# Fitting a minibinder around an arginine on a YCII-related protein

An arginine sat at the heart of this site on a YCII-related domain-containing protein from Saprolegniaceae, and several parts of a 70-residue minibinder met around it.

Target sequence: MNVHRVAARALSTVPTMRPLWMLRYTYVDGMLHKRDPFRKAHLEHIGKWTANTGFQPKLLMAGAFADPVDGAAFIFEAESPAIVEDFAKKDPYVANDLVTSFDVRQYNVVEFKKAP

Starting binder: NGLSKEEQYRKYLEILNRLAAEVPDGQAALSDDEFIEQLRRETVAVYVANGLSADDAEAAWKDANDTFAF

Modelled complex:
């Protein structure tokens, strides 16, 4: 094995690193009951951000914690944390005091997947 | 024998995503109360159609709706 082939393989196998943002919510007690009046509006809010394409900021993943159900995490592709903070502030769950706190942190991701 | 838990969750999420996605022009949107009830009704109906008893379908609906609490 000569040196130029090793260097080329190393560059071609390095996973793509892209900076993402994790938004975390802490839910109020009784969230599973209290959210019902706001769940449709919340899902519509999410839908606007999952529909974005190209270089637009977009929501890539959303999930809720379990055992207990006391919060959620959302993964965004965005240029800055301010964009993600704007999403949170306009979320019906936050606006209606169902989220006691949220934070936004940079989340540097490596993807490990095969080509199609 | 009915649906696996994973199949139950997938069917719930398909219904959830469809109901949340759009209202055709000129048609009334579901109210927030109607949305939750329609989600329940359709989910339970799909579970029963796939072999769950009515009681098991209601329990599976509640489990799915609580699990995906984002």
């Amino acid at each position: 094995m000569n040196v130029h082939r090793v260097a080329a393989r190393a560059l071609s196998t390095v996973p793509t690193m892209r900076p993402l943002w994790m938004l975390r919510y802490t839910y109020v007690d009784g969230m599973l009951h209290k959210r019902d009046p706001f769940r449709k509006a919340h899902l519509e809010h999410i839908g606007k951000w999952t529909a974005n394409t190209g270089f637009q900021p977009k929501l890539l993943m959303a999930g809720a914690f379990a055992d207990p159900v006391d919060g959620a995490a959302f993964i965004f592709e965005a240029e800055s944390p301010a964009i993600v903070e704007d999403f949170a502030k306009k979320d019906p769950y936050v606006a209606n005091d169902l989220v006691t706190s949220f934070d936004v942190r940079q989340y540097n991701v490596v993807e490990f997947k095969k080509a199609p | 024998n009915g649906l696996s838990k994973e199949e139950q969750y997938r069917k719930y999420l398909e219904i959830l995503n469809r109901l949340a996605a759009e209202v055709p022009d000129g048609q009334a949107a579901l109210s927030d109360d109607e949305f939750i009830e329609q989600l329940r009704r359709e989910t339970v109906a799909v579970y029963v159609a796939n072999g769950l008893s009515a009681d098991d379908a209601e329990a599976a609906w509640k489990d799915a709706n609580d699990t995906f609490a984002f």

That arginine, target R39, lay in a helix with K40 and L43. The binder's first two helices covered this face, while its tail reached toward the target's strands. All structures and binding effects here were computed rather than measured. Each candidate was built from the current lead and compared with it.

## 1. Y12D and L16A

In the binder's first helix, Y12 hydrogen-bonded to target R39 and L16 rested against target L43. Introducing Y12D and L16A decreased predicted affinity. No reliable pose emerged, perhaps because the shorter side chains could not reach those partners.

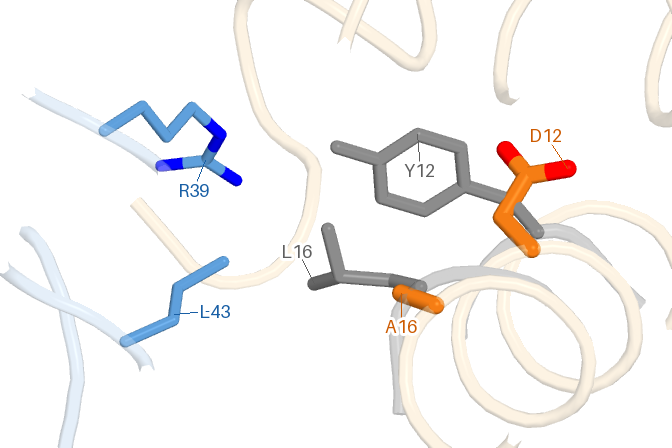
Y12D and L16A overlaid on the earlier pose near target R39 and L43, with old side chains gray, new ones orange and target residues blue. Throughout, dashed lines are the polar contacts of just the one model drawn; the discussion ignores those that don't recur across predictions.

## 2. L30R

Binder loop residue L30 only grazed target K40. L30R seemed to leave predicted affinity lower, and the pose became uncertain. Arginine may have been unwelcome near a positive lysine.

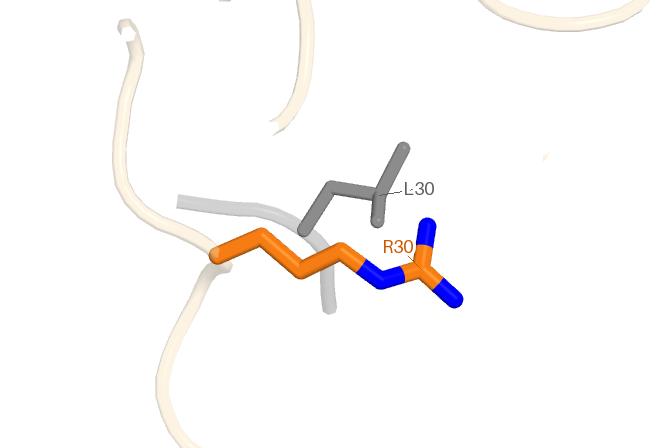
L30R overlaid on the earlier pose, with no target residue close enough to draw.

## 3. N17F and E22R

Neither N17, in the binder's first helix, nor E22, in the following loop, touched the target steadily. With N17F and E22R, predicted binding went up, and this became the current lead. The new residues also lacked steady contacts, leaving the gain unexplained and the credit undivided.

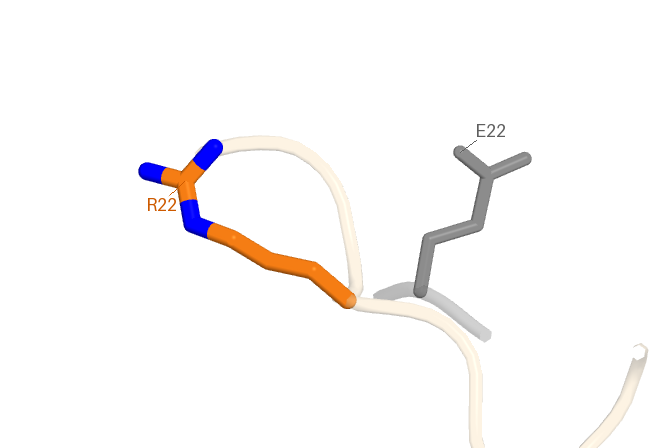
E22R, with no target residue close enough to draw.

## 4. N65D

N65, in the binder's third helix, hydrogen-bonded to target R35 through the backbone. Introducing N65D left predicted affinity about the same, so N65 stayed. Aspartate kept that bond and added salt bridges to target R35 and R39, but repulsion from nearby target D36 may have offset them.

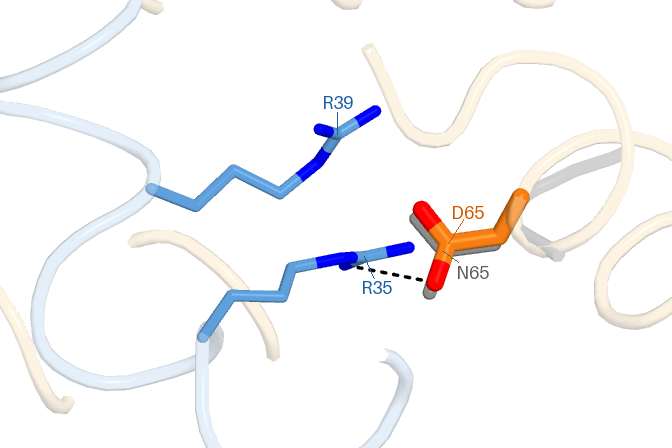
N65D with target R35 and R39.

## 5. D32E

D32, in the binder's second helix, leaned on target P37. D32E appeared to raise predicted affinity and was carried forward. Glutamate contacted target P37, F38 and K40 and hydrogen-bonded to the backbone of R39, K40 and A41. Its extra carbon probably let the carboxylate cap this helical turn, where exposed backbone NH groups would welcome negative charge.

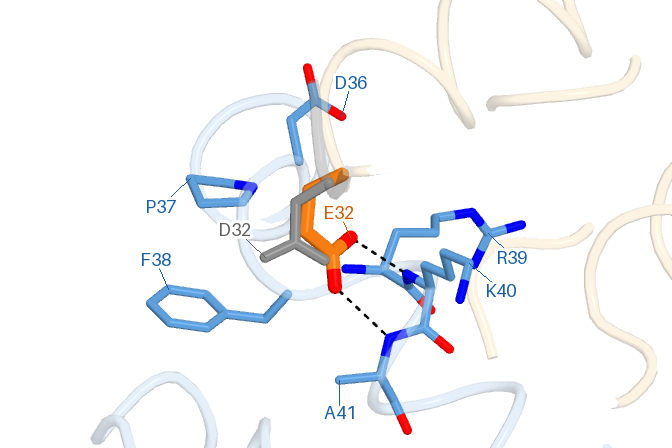
D32E beside the target stretch from D36 to A41.

## 6. F35W and A69D

Binder F35, in the second helix, lay against target K40 and L43, while tail residue A69 made a backbone hydrogen bond to target Y27. With F35W and A69D, predicted binding fell sharply and no dependable pose remained. Either the larger ring or the new charge could have been responsible.

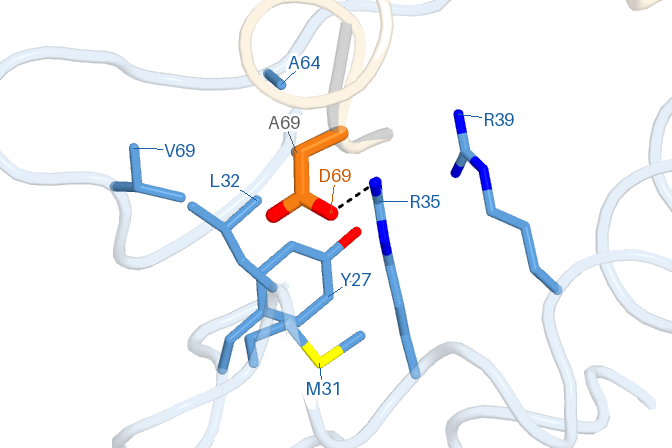
A69D among target residues including Y27, R35 and R39.

## 7. F70P

The binder's terminal F70 nestled against target L43, I46, A62, G63 and F74, with backbone hydrogen bonds to R39 and H42. Introducing F70P greatly decreased predicted affinity. Proline lost target L43, I46 and H42 while picking up A64. Its small ring probably underfilled this greasy pocket, and new contacts from binder F17 and A69 did not compensate.

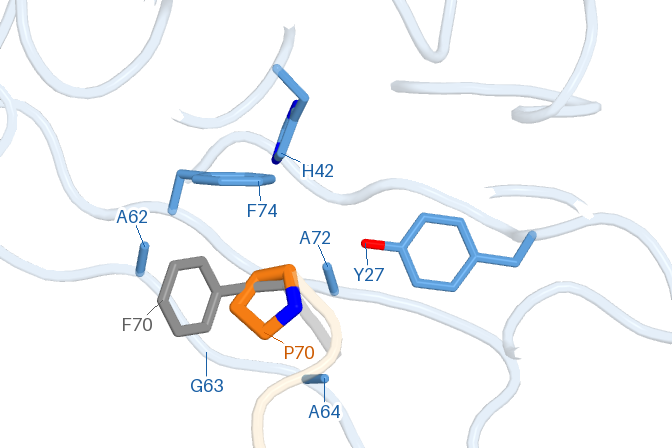
F70P near target H42, A62, G63, A64 and F74.

## 8. L30D

In the current lead, binder L30 rested on target K40. Predicted affinity came out lower with L30D. Aspartate still touched the lysine but formed no salt bridge. Since both charges had now fared worse, leucine's nonpolar character may have been what mattered.

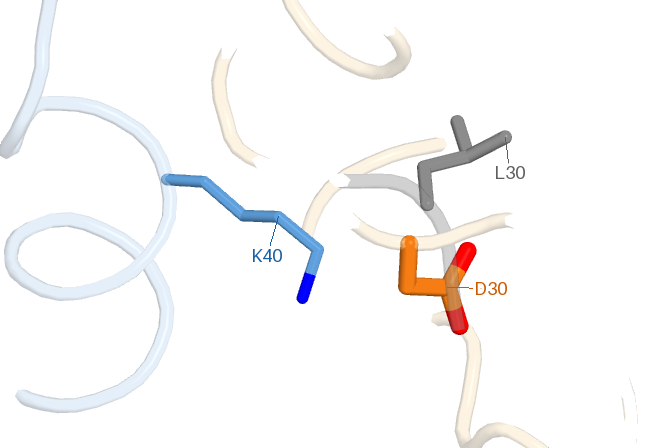
L30D beside target K40.

## 9. E32R

Binder E32 gripped the target backbone from R39 to A41. With E32R, predicted binding dropped steeply. Only the contact with target P37 survived, as expected if the site needed a hydrogen-bond acceptor, which arginine's side chain cannot supply.

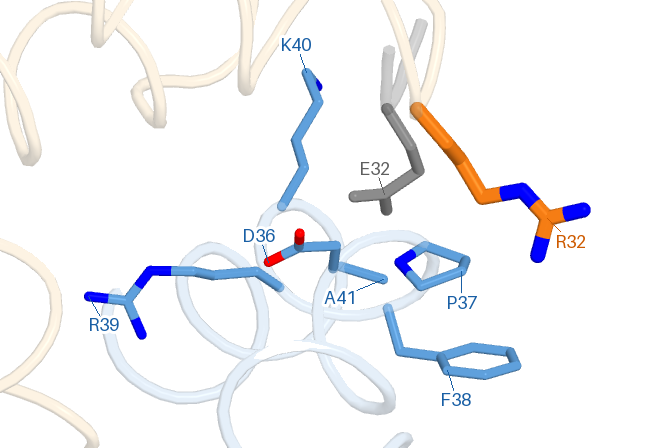
E32R beside target D36 through A41.

## 10. F35L

Binder F35 spanned target K40 and L43. Introducing F35L greatly decreased predicted affinity. Leucine kept K40 but lost L43, suggesting that it was too small to cover both. Binder I36 also lost touch with target R39, although binder N65 gained a hydrogen bond to it.

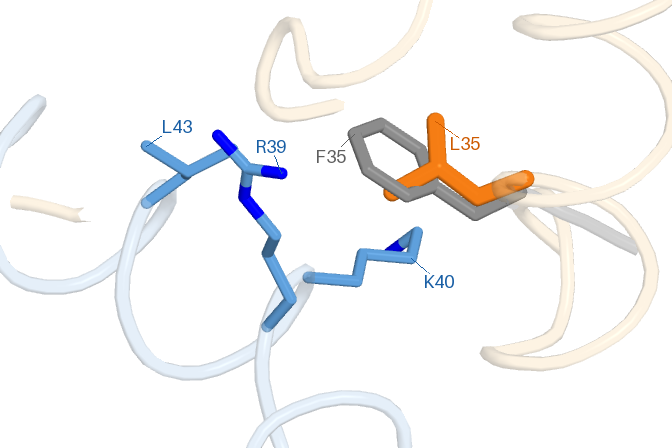
F35L with target R39, K40 and L43.

## 11. F35E and N65Q

These mutations replaced binder F35, lying on target K40 and L43, and binder N65, backbone-bonded to target R35. Together they left predicted affinity far lower, without a trustworthy pose. Placing a charge against L43 was a plausible cause, though N65Q was never tested alone.

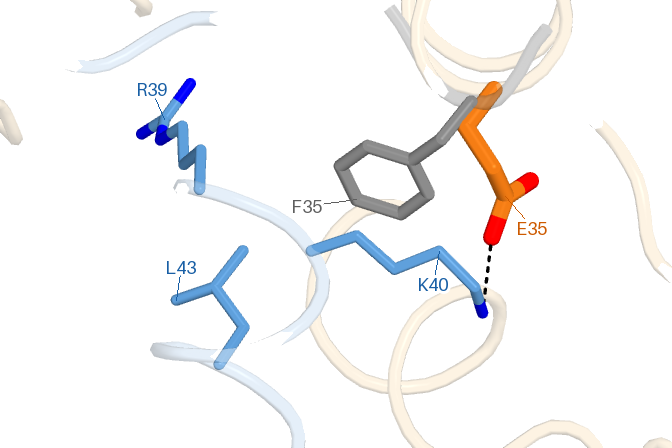
F35E with target R39, K40 and L43.

## 12. L30F and E32D

Binder L30 touched target K40, and binder E32 held the neighboring target backbone. With L30F and E32D, predicted binding fell a long way. Phenylalanine only brushed K40, and aspartate retained just target P37. Shortening the acid probably undid the gain from candidate 5, though L30F may have contributed.

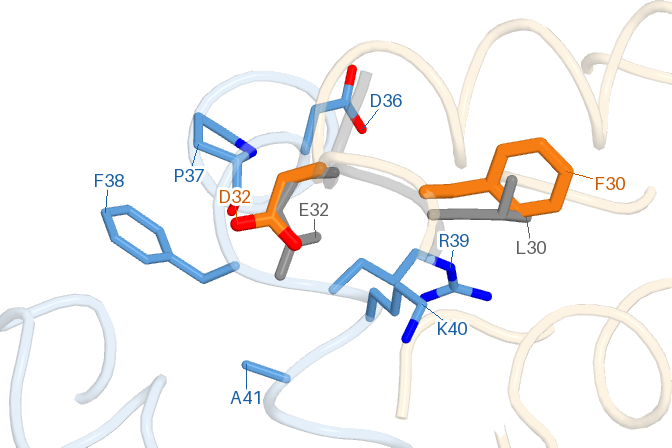
L30F and E32D beside target D36 through A41.

## 13. L30E

This mutation put a longer acid in place of binder L30, next to target K40. Introducing L30E greatly decreased predicted affinity. Glutamate kept the contact, again without a salt bridge. That fit a preference for nonpolar packing, but the contacts did not explain the size of the loss.

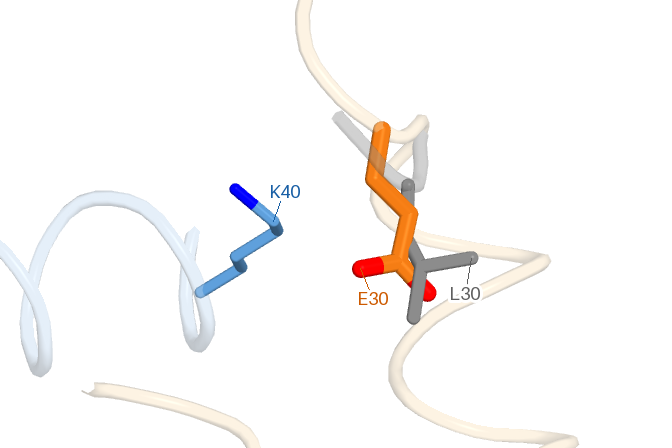
L30E beside target K40.

## 14. I36K

I36, in the binder's second helix, lay against target R39. I36K seemed to leave predicted affinity higher, making this the current lead. Lysine traded that contact for packing and a salt bridge with target D36, while binder N65 gained a hydrogen bond to target R39. Pairing with the acid likely helped.

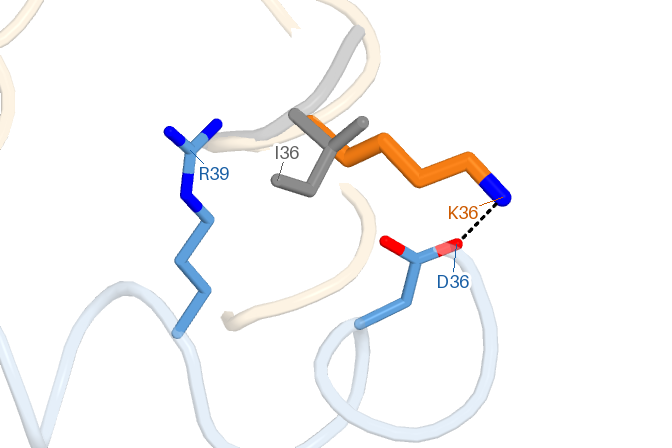
I36K with target D36 and R39.

## 15. F17M and S31M

Binder F17 skimmed target L43, and binder loop residue S31 skimmed target K40. With F17M and S31M, predicted binding went down. Neither methionine made steady contact, and binder F70 lost touch with target F74. The pair may have shifted how the binder sat.

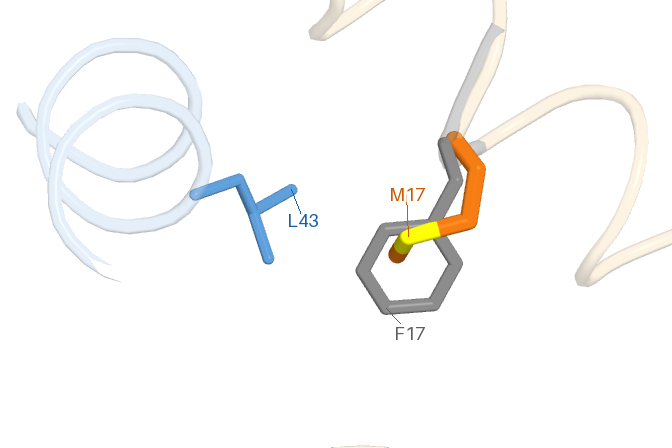
F17M near target L43.

## 16. D66S

D66, in the binder's third helix, touched target L32. Introducing D66S left predicted affinity essentially unchanged, and D66 stayed. Serine kept the contact, suggesting that the charge mattered little.

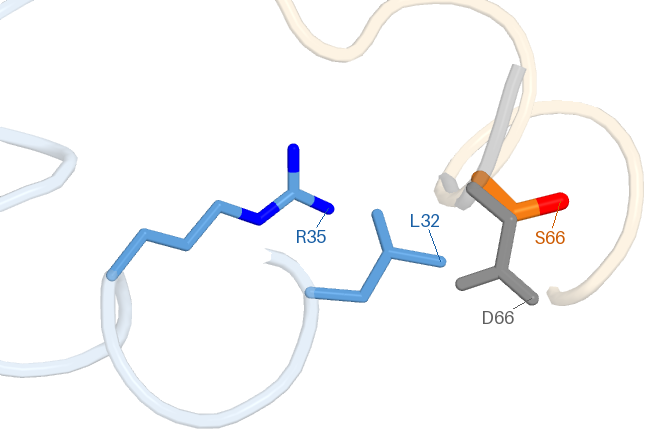
D66S with target L32 and R35.

## 17. Y12R and K36E

Binder Y12 hydrogen-bonded to target R39, and binder K36 paired with target D36. Y12R and K36E left predicted affinity far lower, with no convincing pose. Each would have set like charges together, so repulsion at either position could explain the loss.

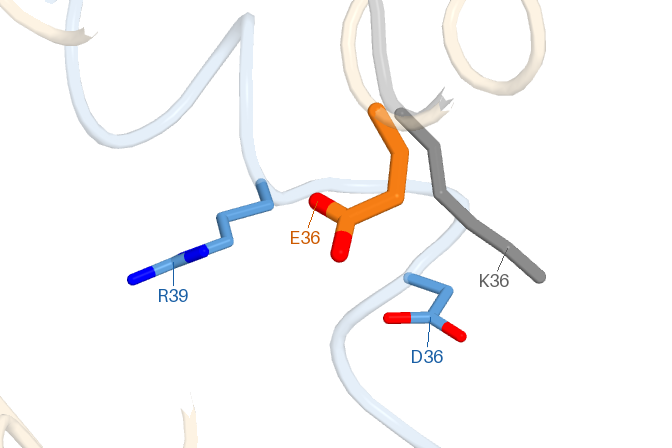
K36E overlaid on the earlier pose near target D36 and R39.

## 18. F35L with K36 present

Binder F35 still spanned target K40 and L43, now with lysine as its neighbor. With F35L, predicted binding again fell sharply. Leucine once more missed L43, and a new contact between binder L16 and target R39 did not make up for it. The ring's reach seemed important in both backgrounds.

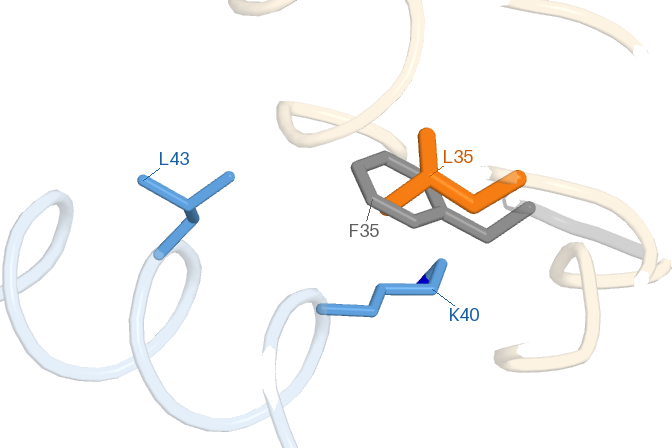
F35L with target K40 and L43.

## 19. K36P and F70W

Binder K36 formed a salt bridge with target D36, while binder F70 occupied the greasy pocket. Introducing K36P and F70W decreased predicted affinity. Tryptophan kept the pocket contacts, adding target A64 and a backbone hydrogen bond to Y27. Proline still touched D36 but lost the salt bridge, and binder E32 let go of target F38 and the R39 backbone. Proline may have distorted the second helix, so tryptophan's own effect remained unknown.

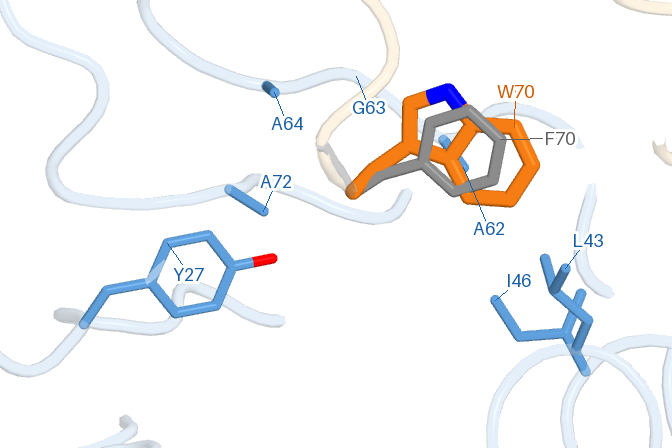
F70W among target residues including Y27, L43, I46 and A62.

## What this target wants from a binder

The best design was candidate 14, carrying N17F, E22R, D32E and I36K. Its predicted binding was far better than the start's, with a confidently modelled interface.

Final binder: NGLSKEEQYRKYLEILFRLAARVPDGQAALSEDEFKEQLRRETVAVYVANGLSADDAEAAWKDANDTFAF

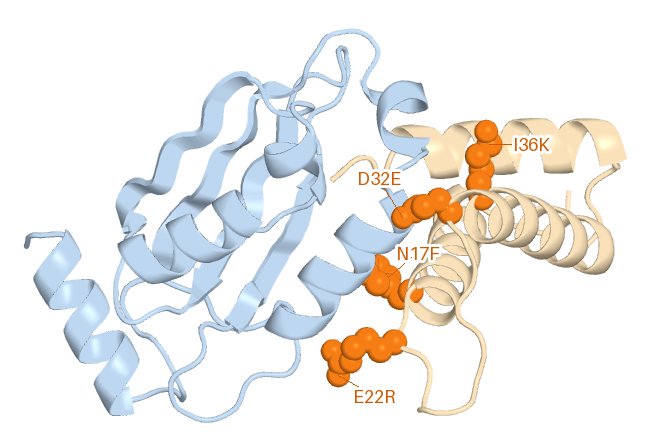
The final complex, with the target pale blue, the binder pale orange and side chains changed from the start as orange spheres.

The predictions favored three features on the binder's second helix: glutamate at 32 to reach the target's R39–A41 backbone, phenylalanine at 35 to span target K40 and L43, and lysine at 36 to pair with target D36. They also favored a large nonpolar side chain at binder position 70, for the pocket lined by target L43, I46 and F74, and leucine at 30 against target K40.

Binder Y12 and L16 looked worth keeping against target R39 and L43, though they were only changed in paired mutations. F17 and R22 helped as a pair, for unclear reasons, while positions 65 and 66 tolerated aspartate and serine respectively.

The predictions argued against charge at binder position 30, a shorter or positive side chain at 32, a smaller one at 35 and proline at 70.